A surface made largely of small nonpolar side chains and exposed strand backbone sets a binder two chemical tasks: to cover the greasy patches closely, and to supply partners for the polar groups it buries. The target here, a response regulator receiver protein from Alphaproteobacteria, offers such a site, with charged residues at its edges. The binder is a nanobody. All structures and outcomes below come from computed predictions of the interface, and no affinity has been measured.

Target sequence: MRLERLAYVDDDPDIREIARFALVELGGLDVRCWSGGAAFLAAAHDAWMPQMVLLDLGMPGLSGAEVVAAMRRDPTLRTVPVLVLTAVPDPARAVEGLGGVAGWLAKPFDPLRLAAAVRAVWVGREAQ

Starting nanobody: EVQLVESGGGLVQAGGSLRLSCVASGIIFRLINMAWYRQPPGNERDWVATIQFDETYYADSVKGRFTVSRDNAKNTLYLQMNSLEPEDTATYYCWDGIFLIWGQGTLVTVSS

A model of the two together, with the target as the first chain:
Amino acid sequence: MRLERLAYVDDDPDIREIARFALVELGGLDVRCWSGGAAFLAAAHDAWMPQMVLLDLGMPGLSGAEVVAAMRRDPTLRTVPVLVLTAVPDPARAVEGLGGVAGWLAKPFDPLRLAAAVRAVWVGREAQ
Amino acid sequence: EVQLVESGGGLVQAGGSLRLSCVASGIIFRLINMAWYRQPPGNERDWVATIQFDETYYADSVKGRFTVSRDNAKNTLYLQMNSLEPEDTATYYCWDGIFLIWGQGTLVTVSS
Repeated sequence: MRLERLAYVDDDPDIREIARFALVELGGLDVRCWSGGAAFLAAAHDAWMPQMVLLDLGMPGLSGAEVVAAMRRDPTLRTVPVLVLTAVPDPARAVEGLGGVAGWLAKPFDPLRLAAAVRAVWVGREAQ
Repeated sequence: EVQLVESGGGLVQAGGSLRLSCVASGIIFRLINMAWYRQPPGNERDWVATIQFDETYYADSVKGRFTVSRDNAKNTLYLQMNSLEPEDTATYYCWDGIFLIWGQGTLVTVSS
């Protein structure tokens, strides 16, 4: 299945706008953004269902781990793969214990390459 | 399945150099987001370096001495280690951030 619909969750409005441009305008993806995990989890995902969620781990409020856990308890979202975004230098430790994330990307990301990276994760997830 | 196999470890005198290789094999492979880790004897695994596309990041303890690079035509990630010190003695592992898998490791021993 082709990746088309992507949720982006990040509390930084400037980074959200950069990511939206990179993924929509440069990448041709159908992207919706949320300013935090609570907003994302509260939204109705009935008419527009994300195929993958890009989730910033550095958000205030709900931690990335709490967002992933909540997604796995939600019948609508439990099977949606999560690609985590993090500024931490130790990527393997950052994803440890998140339970079933599809991969990770370092921040800052290159806007010109973000869509390709996201598609690489999507393809790699399906190969497993 | 995707597999990572490290090589190039060995015994080297302090001040010397080694180049480690991590060869990826499998049906689908991408060298987009990978890292090197090391596990000193009796200690936990420590992060060494990360490469994401053309951007590189290094632990403070190795900055200026180690260089990570890749050759996509050969499906190989490299770690060039210069000015080696006895505290660099460890088993070195590569890690793939897309498949979330580890290599088997290659031992580097730096003698004083």

Numbering is sequential along each chain and follows no antibody scheme. Every substitution is in the binder, and each variant is compared with the parent, the best design so far.

Q: Binder L100, in CDR3, rests against target V101 and G103. What does L100I do?

A: Predicted affinity is essentially unchanged, and the parent stays. Isoleucine touches target V95 instead, apparently trading one nonpolar contact for another of similar value.

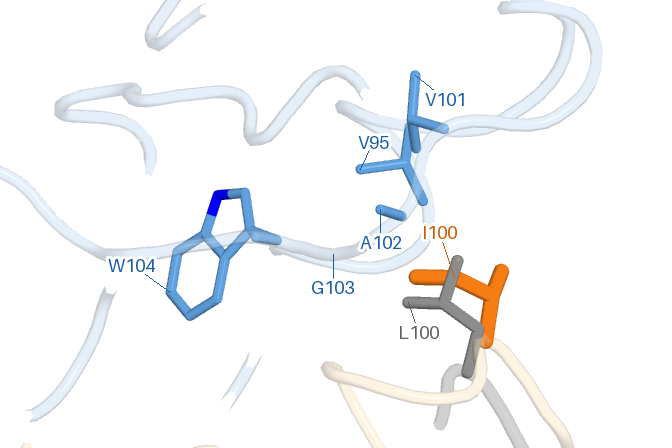
L100I near target V95, V101 and G103, with the old side chain gray, the new one orange and target residues blue. The close-ups each come from a single predicted structure, whose polar contacts are dashed; only those that persist from model to model count as bonds in the text.

Q: What if L100Q puts a polar amide in place of that leucine beside target V101 and G103?

A: No appreciable change in affinity is expected, so leucine remains. Glutamine hydrogen-bonds to the backbone of target V101, while binder G97 loses its backbone bond to target W104. Gain and losses may roughly cancel.

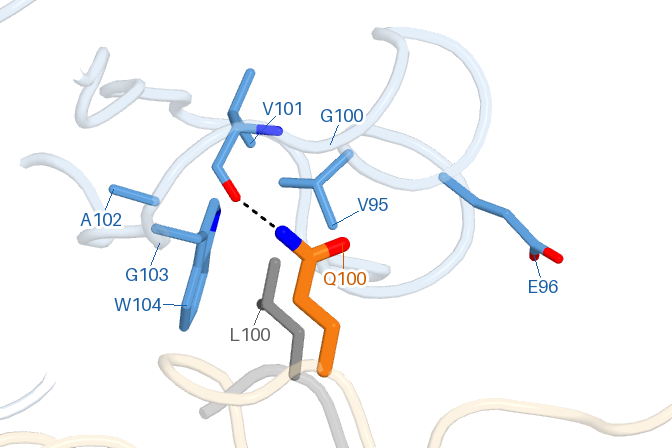
L100Q with target V95, V101, G103 and W104.

Q: Binder E55, in CDR2, has no consistent contact with the target. How does E55L fare?

A: It is predicted to be neutral and is not kept. Leucine only grazes target P108, and binder Y57 gains contact with target A106 and a hydrogen bond to the P108 backbone. These additions bring no evident benefit.

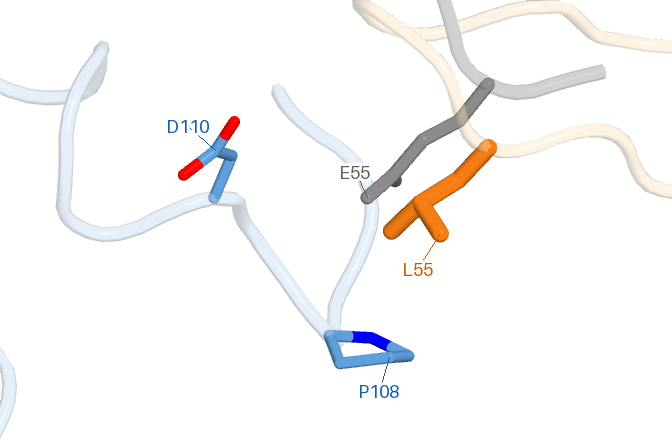
E55L beside target P108 and D110.

Q: Binder F53, in CDR2, lies against target R113 and A117. What follows from F53I?

A: Expected affinity holds level, and the parent is retained. Isoleucine keeps the R113 contact without reaching A117, suggesting that an aromatic ring is not essential here.

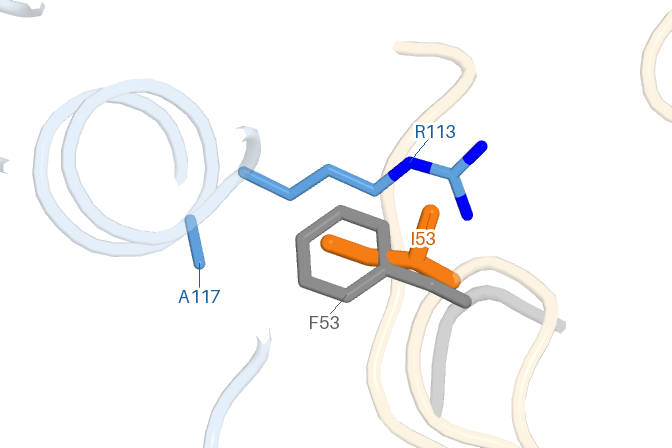
F53I with target R113 and A117.

Q: Binder N33, in CDR1, touches target W104 and hydrogen-bonds to its backbone. What is the effect of N33G?

A: This substitution is expected to enhance affinity, and the variant becomes the parent. Glycine scarcely reaches W104, but binder I32 now meets target A120, and binder W47 and T50 meet target V88. Removing the side chain may let the surfaces settle together in a way that outweighs the lost bond.

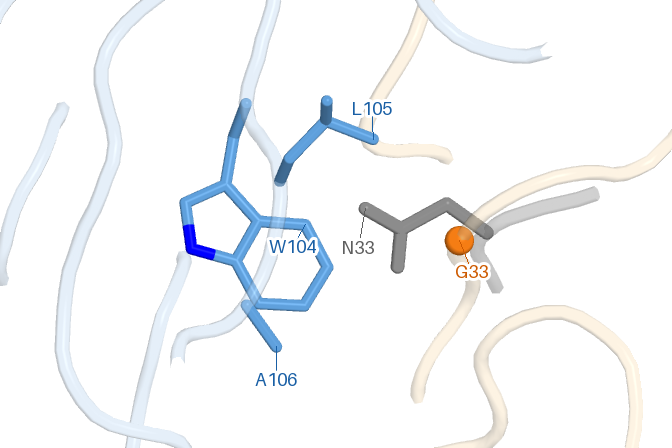
N33G facing target W104, L105 and A106.

Q: In the parent carrying G33, binder L100 still contacts target V101 and G103. What does L100Q do in this setting?

A: Here it is expected to reduce affinity, and it is dropped. Glutamine touches target V95 and again bonds to the V101 backbone. Binder W47 gains a hydrogen bond to the target P89 backbone, while binder W47, T50 and Y57 leave target V88. The cost of a polar residue at 100 seems to depend on the surrounding fit.

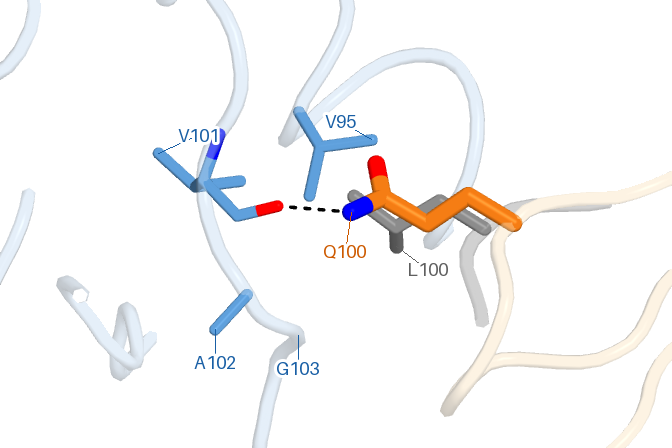
L100Q in the G33 parent, with target V95, V101 and G103.

Q: How does L100H, with its polar ring, compare with leucine against target V101 and G103?

A: Reduced affinity is expected, so the parent stands. Histidine, like glutamine, touches target V95 and bonds to the V101 backbone. Binder W47 gains the bond to target P89, but binder W47 and T50 lose target V88, and binder Q52 loses its packing with target A106. A hydrogen bond probably cannot replace leucine's nonpolar fit in this parent.

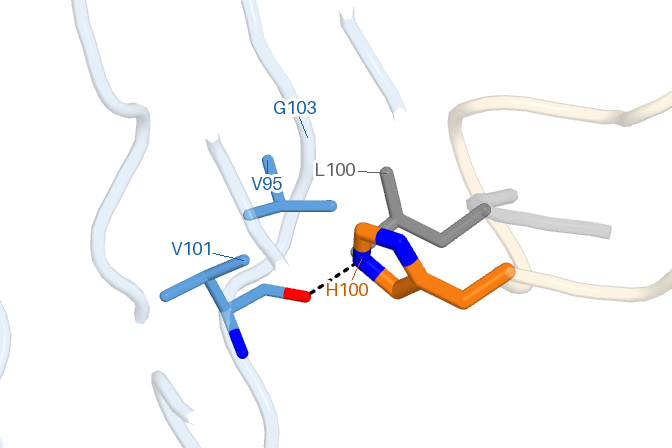
L100H among target V95, V101 and G103.

Q: Binder T50, in CDR2, contacts target V88 and W104. What happens when T50V exchanges its hydroxyl for a methyl group?

A: The prediction is for much the same affinity, and threonine stays. Valine touches target P91 instead, so either small branched side chain appears acceptable.

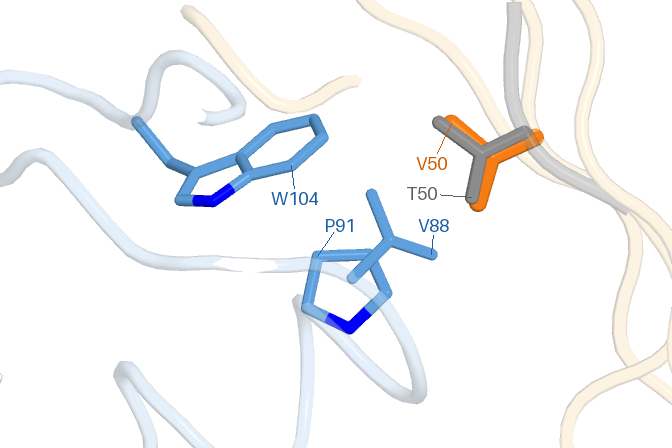
T50V with target V88, P91 and W104.

Q: What comes of F53Q, which replaces the binder ring lying against target R113 and A117?

A: The variant is expected to reduce affinity and is set aside. Glutamine retains only R113, and binder W47, T50 and Y57 lose target V88. Isoleucine also gave up A117 without penalty, so the likelier problem is polarity next to the arginine's hydrocarbon stem.

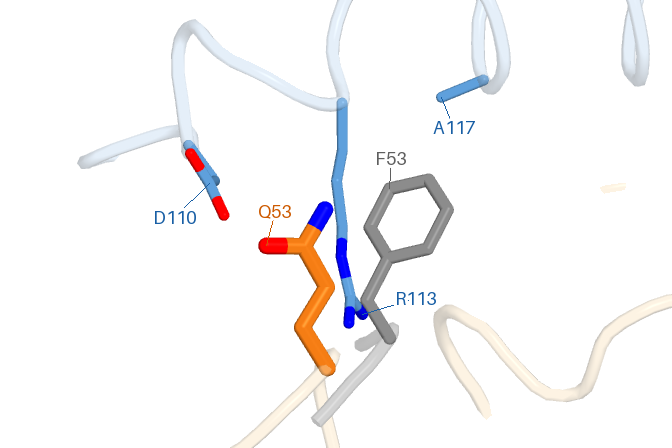
F53Q near target D110, R113 and A117.

Q: Binder Y57, in CDR2, touches target V88. What does the larger ring of Y57W do?

A: Modelled affinity hardly moves, leaving the parent in place. Tryptophan shifts to target A106, and binder W47 bonds to the target P89 backbone. Binder I32 loses target A120, and binder W47 and T50 lose V88. The rearrangement seems to be an even exchange.

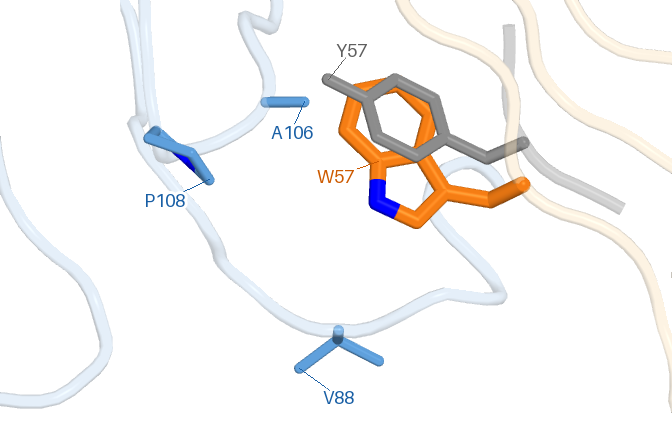
Y57W with target V88, A106 and P108.

Q: Binder G97, in CDR3, forms a backbone-to-backbone hydrogen bond with target W104. What is the result of G97M?

A: A large reduction in affinity is expected, and glycine is kept. Methionine touches W104, but the backbone bond disappears, as do the contacts of binder W47, T50 and Y57 with target V88. A side chain here probably holds the two backbones apart.

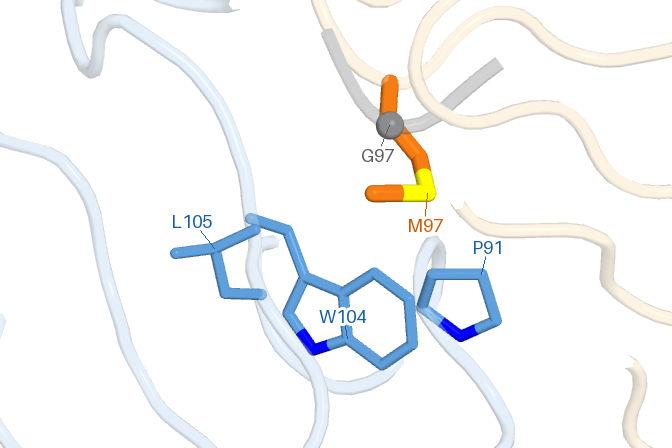
G97M beside target P91, W104 and L105.

Q: How does Y57T perform, putting a small side chain where the binder's tyrosine meets target V88?

A: It is expected to enhance affinity and is carried forward with N33G as the new parent. Threonine makes no persistent target contact. Binder W47 gains the bond to the target P89 backbone, binder I32 loses target A120, and binder W47 and T50 lose V88. Those same shifts accompanied the neutral Y57W, so they do not explain the gain, though shedding bulk may help.

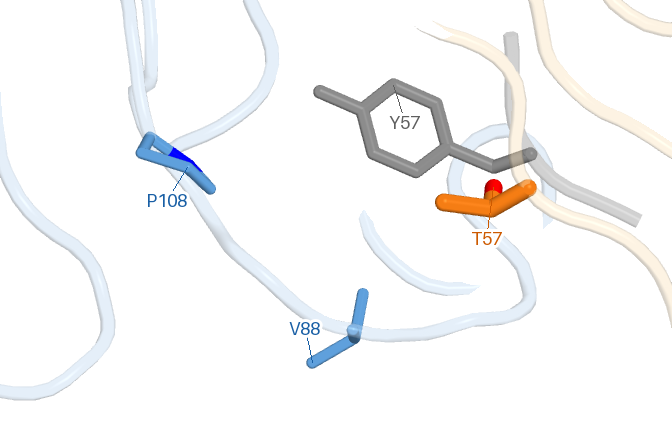
Y57T near target V88 and P108.

Q: Binder I32, in CDR1, now only brushes target A120. What does I32A change?

A: Little, as far as predicted affinity goes, and it is not adopted. Alanine has no regular target contact, while binder L31 picks up target A116. Position 32 seems to contribute little in this parent.

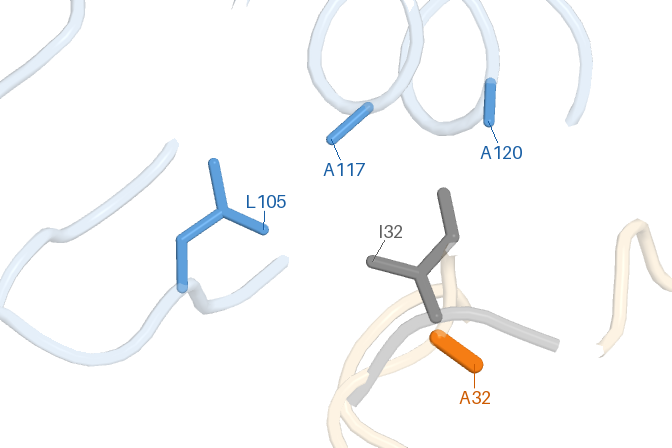
I32A with target L105, A117 and A120.

Q: Binder Q52, in CDR2, lies along target L105 and A106 and hydrogen-bonds to the A106 backbone. What about Q52V?

A: Valine is expected to reduce affinity, so glutamine remains. Only the nonpolar contact with A106 survives. The shorter side chain presumably cannot reach L105, and it has no polar group to make the bond.

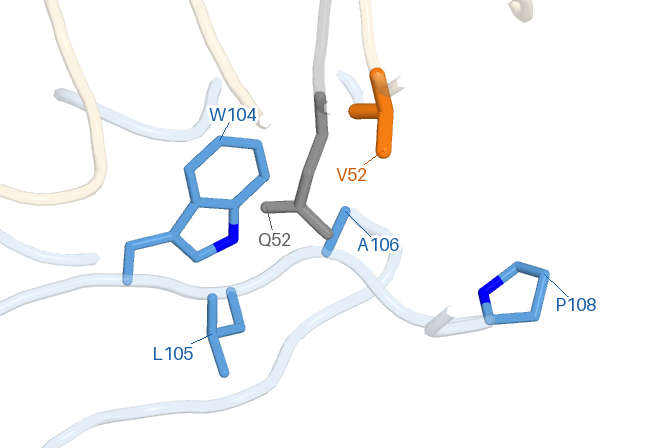
Q52V facing target W104, L105, A106 and P108.

Q: In the current parent, binder F53 contacts just target R113. What happens with the negative charge of F53E?

A: Affinity is expected to fall, and the parent is unchanged. Glutamate lies against target D110 and bonds to its backbone, bringing like charges together, while binder D54 loses its salt bridge to R113. Repulsion and the broken pair likely add to the cost of losing a nonpolar side chain.

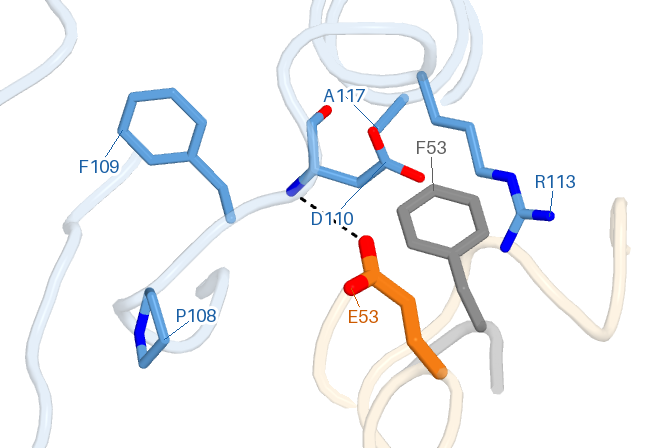
F53E near target P108, D110 and R113.

Q: Binder L100 now nestles against target V101, A102 and G103. How does L100F compare?

A: The computed outcome is reduced affinity, and leucine is retained. Phenylalanine touches V101, G103 and target V95, but not A102. A broad, flat ring may fit this patch less well despite being nonpolar.

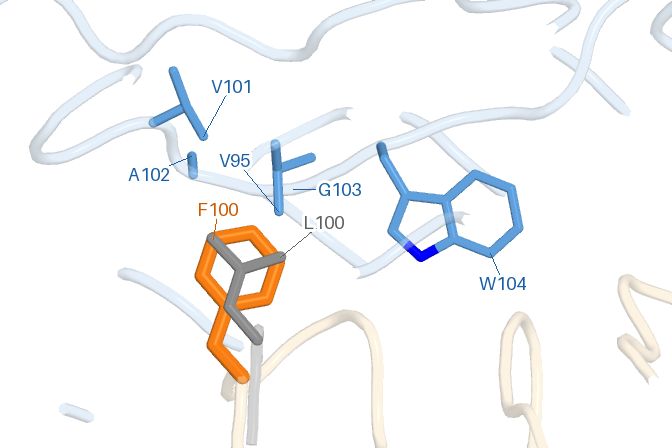
L100F with target V95, V101, A102 and G103.

Q: Binder G97 still shares its backbone hydrogen bond with target W104. What does G97R do?

A: It is expected to reduce affinity greatly and is discarded. The modelling yields no reliable placement of the binder, so new contacts cannot be described. Together with G97M, this suggests that there is no room for a long side chain.

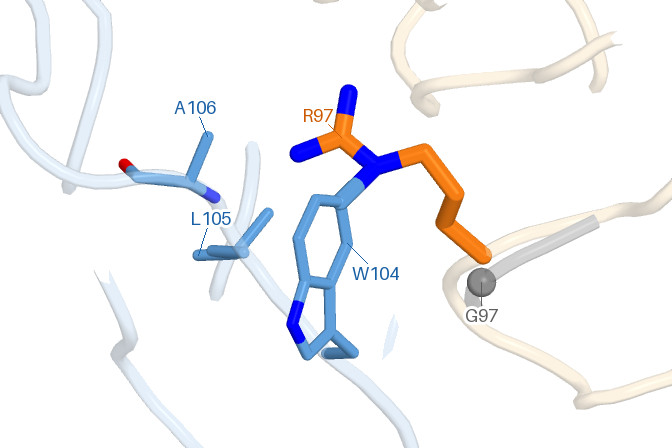
G97R with target W104, L105 and A106.

Q: What happens when L100A trims the binder side chain that covers target V101, A102 and G103?

A: Expected affinity drops sharply, and the parent stays. Alanine keeps no stable contact with the target, although binder I32 regains target A120. A methyl group is probably too short to cover the patch.

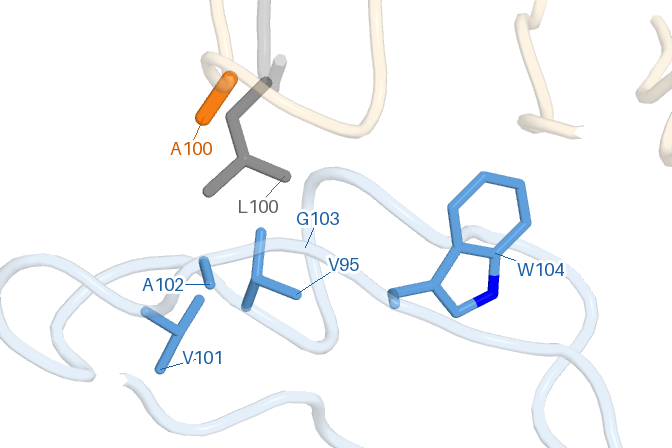
L100A opposite target V95, V101, A102 and G103.

The best design overall is N33G+Y57T. It is expected to enhance affinity greatly relative to the start, and its interface is predicted with moderate confidence.

Final nanobody: EVQLVESGGGLVQAGGSLRLSCVASGIIFRLIGMAWYRQPPGNERDWVATIQFDETTYADSVKGRFTVSRDNAKNTLYLQMNSLEPEDTATYYCWDGIFLIWGQGTLVTVSS

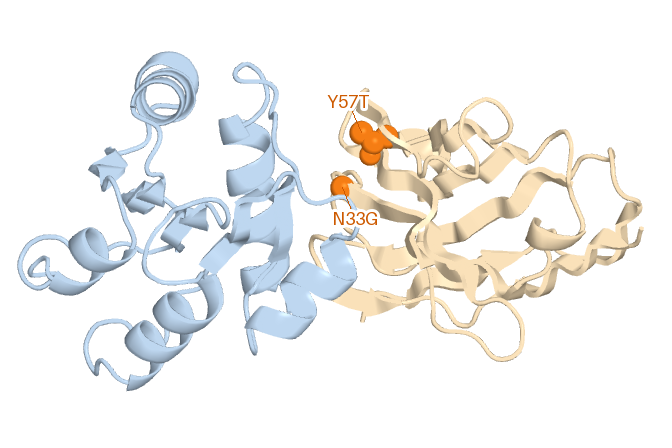
The whole final complex, with the target pale blue, the binder pale orange and the side chains that differ from the start as orange spheres.

The predictions favor a binder that comes close to the target strand from G103 to A106. That means glycine at binder 97 for the backbone bond to target W104, glutamine at 52 to reach the target A106 backbone, and a medium-sized aliphatic residue at 100, with leucine unsurpassed against target V101 to G103. Binder 53 suits a nonpolar side chain against target R113, beside the salt bridge from binder D54. Glycine at 33 and threonine at 57 are favored even though neither makes much contact.

Binder Y37, W47, W95 and W102 cover the target stretch from P89 to A92, and binder I98 touches target V121, but these positions are not varied, so their individual worth is untested. The predictions disfavor long side chains at binder 97, polar or acidic ones at 53, and valine at 52. Once G33 is present, they also disfavor polar, aromatic or very small residues at 100.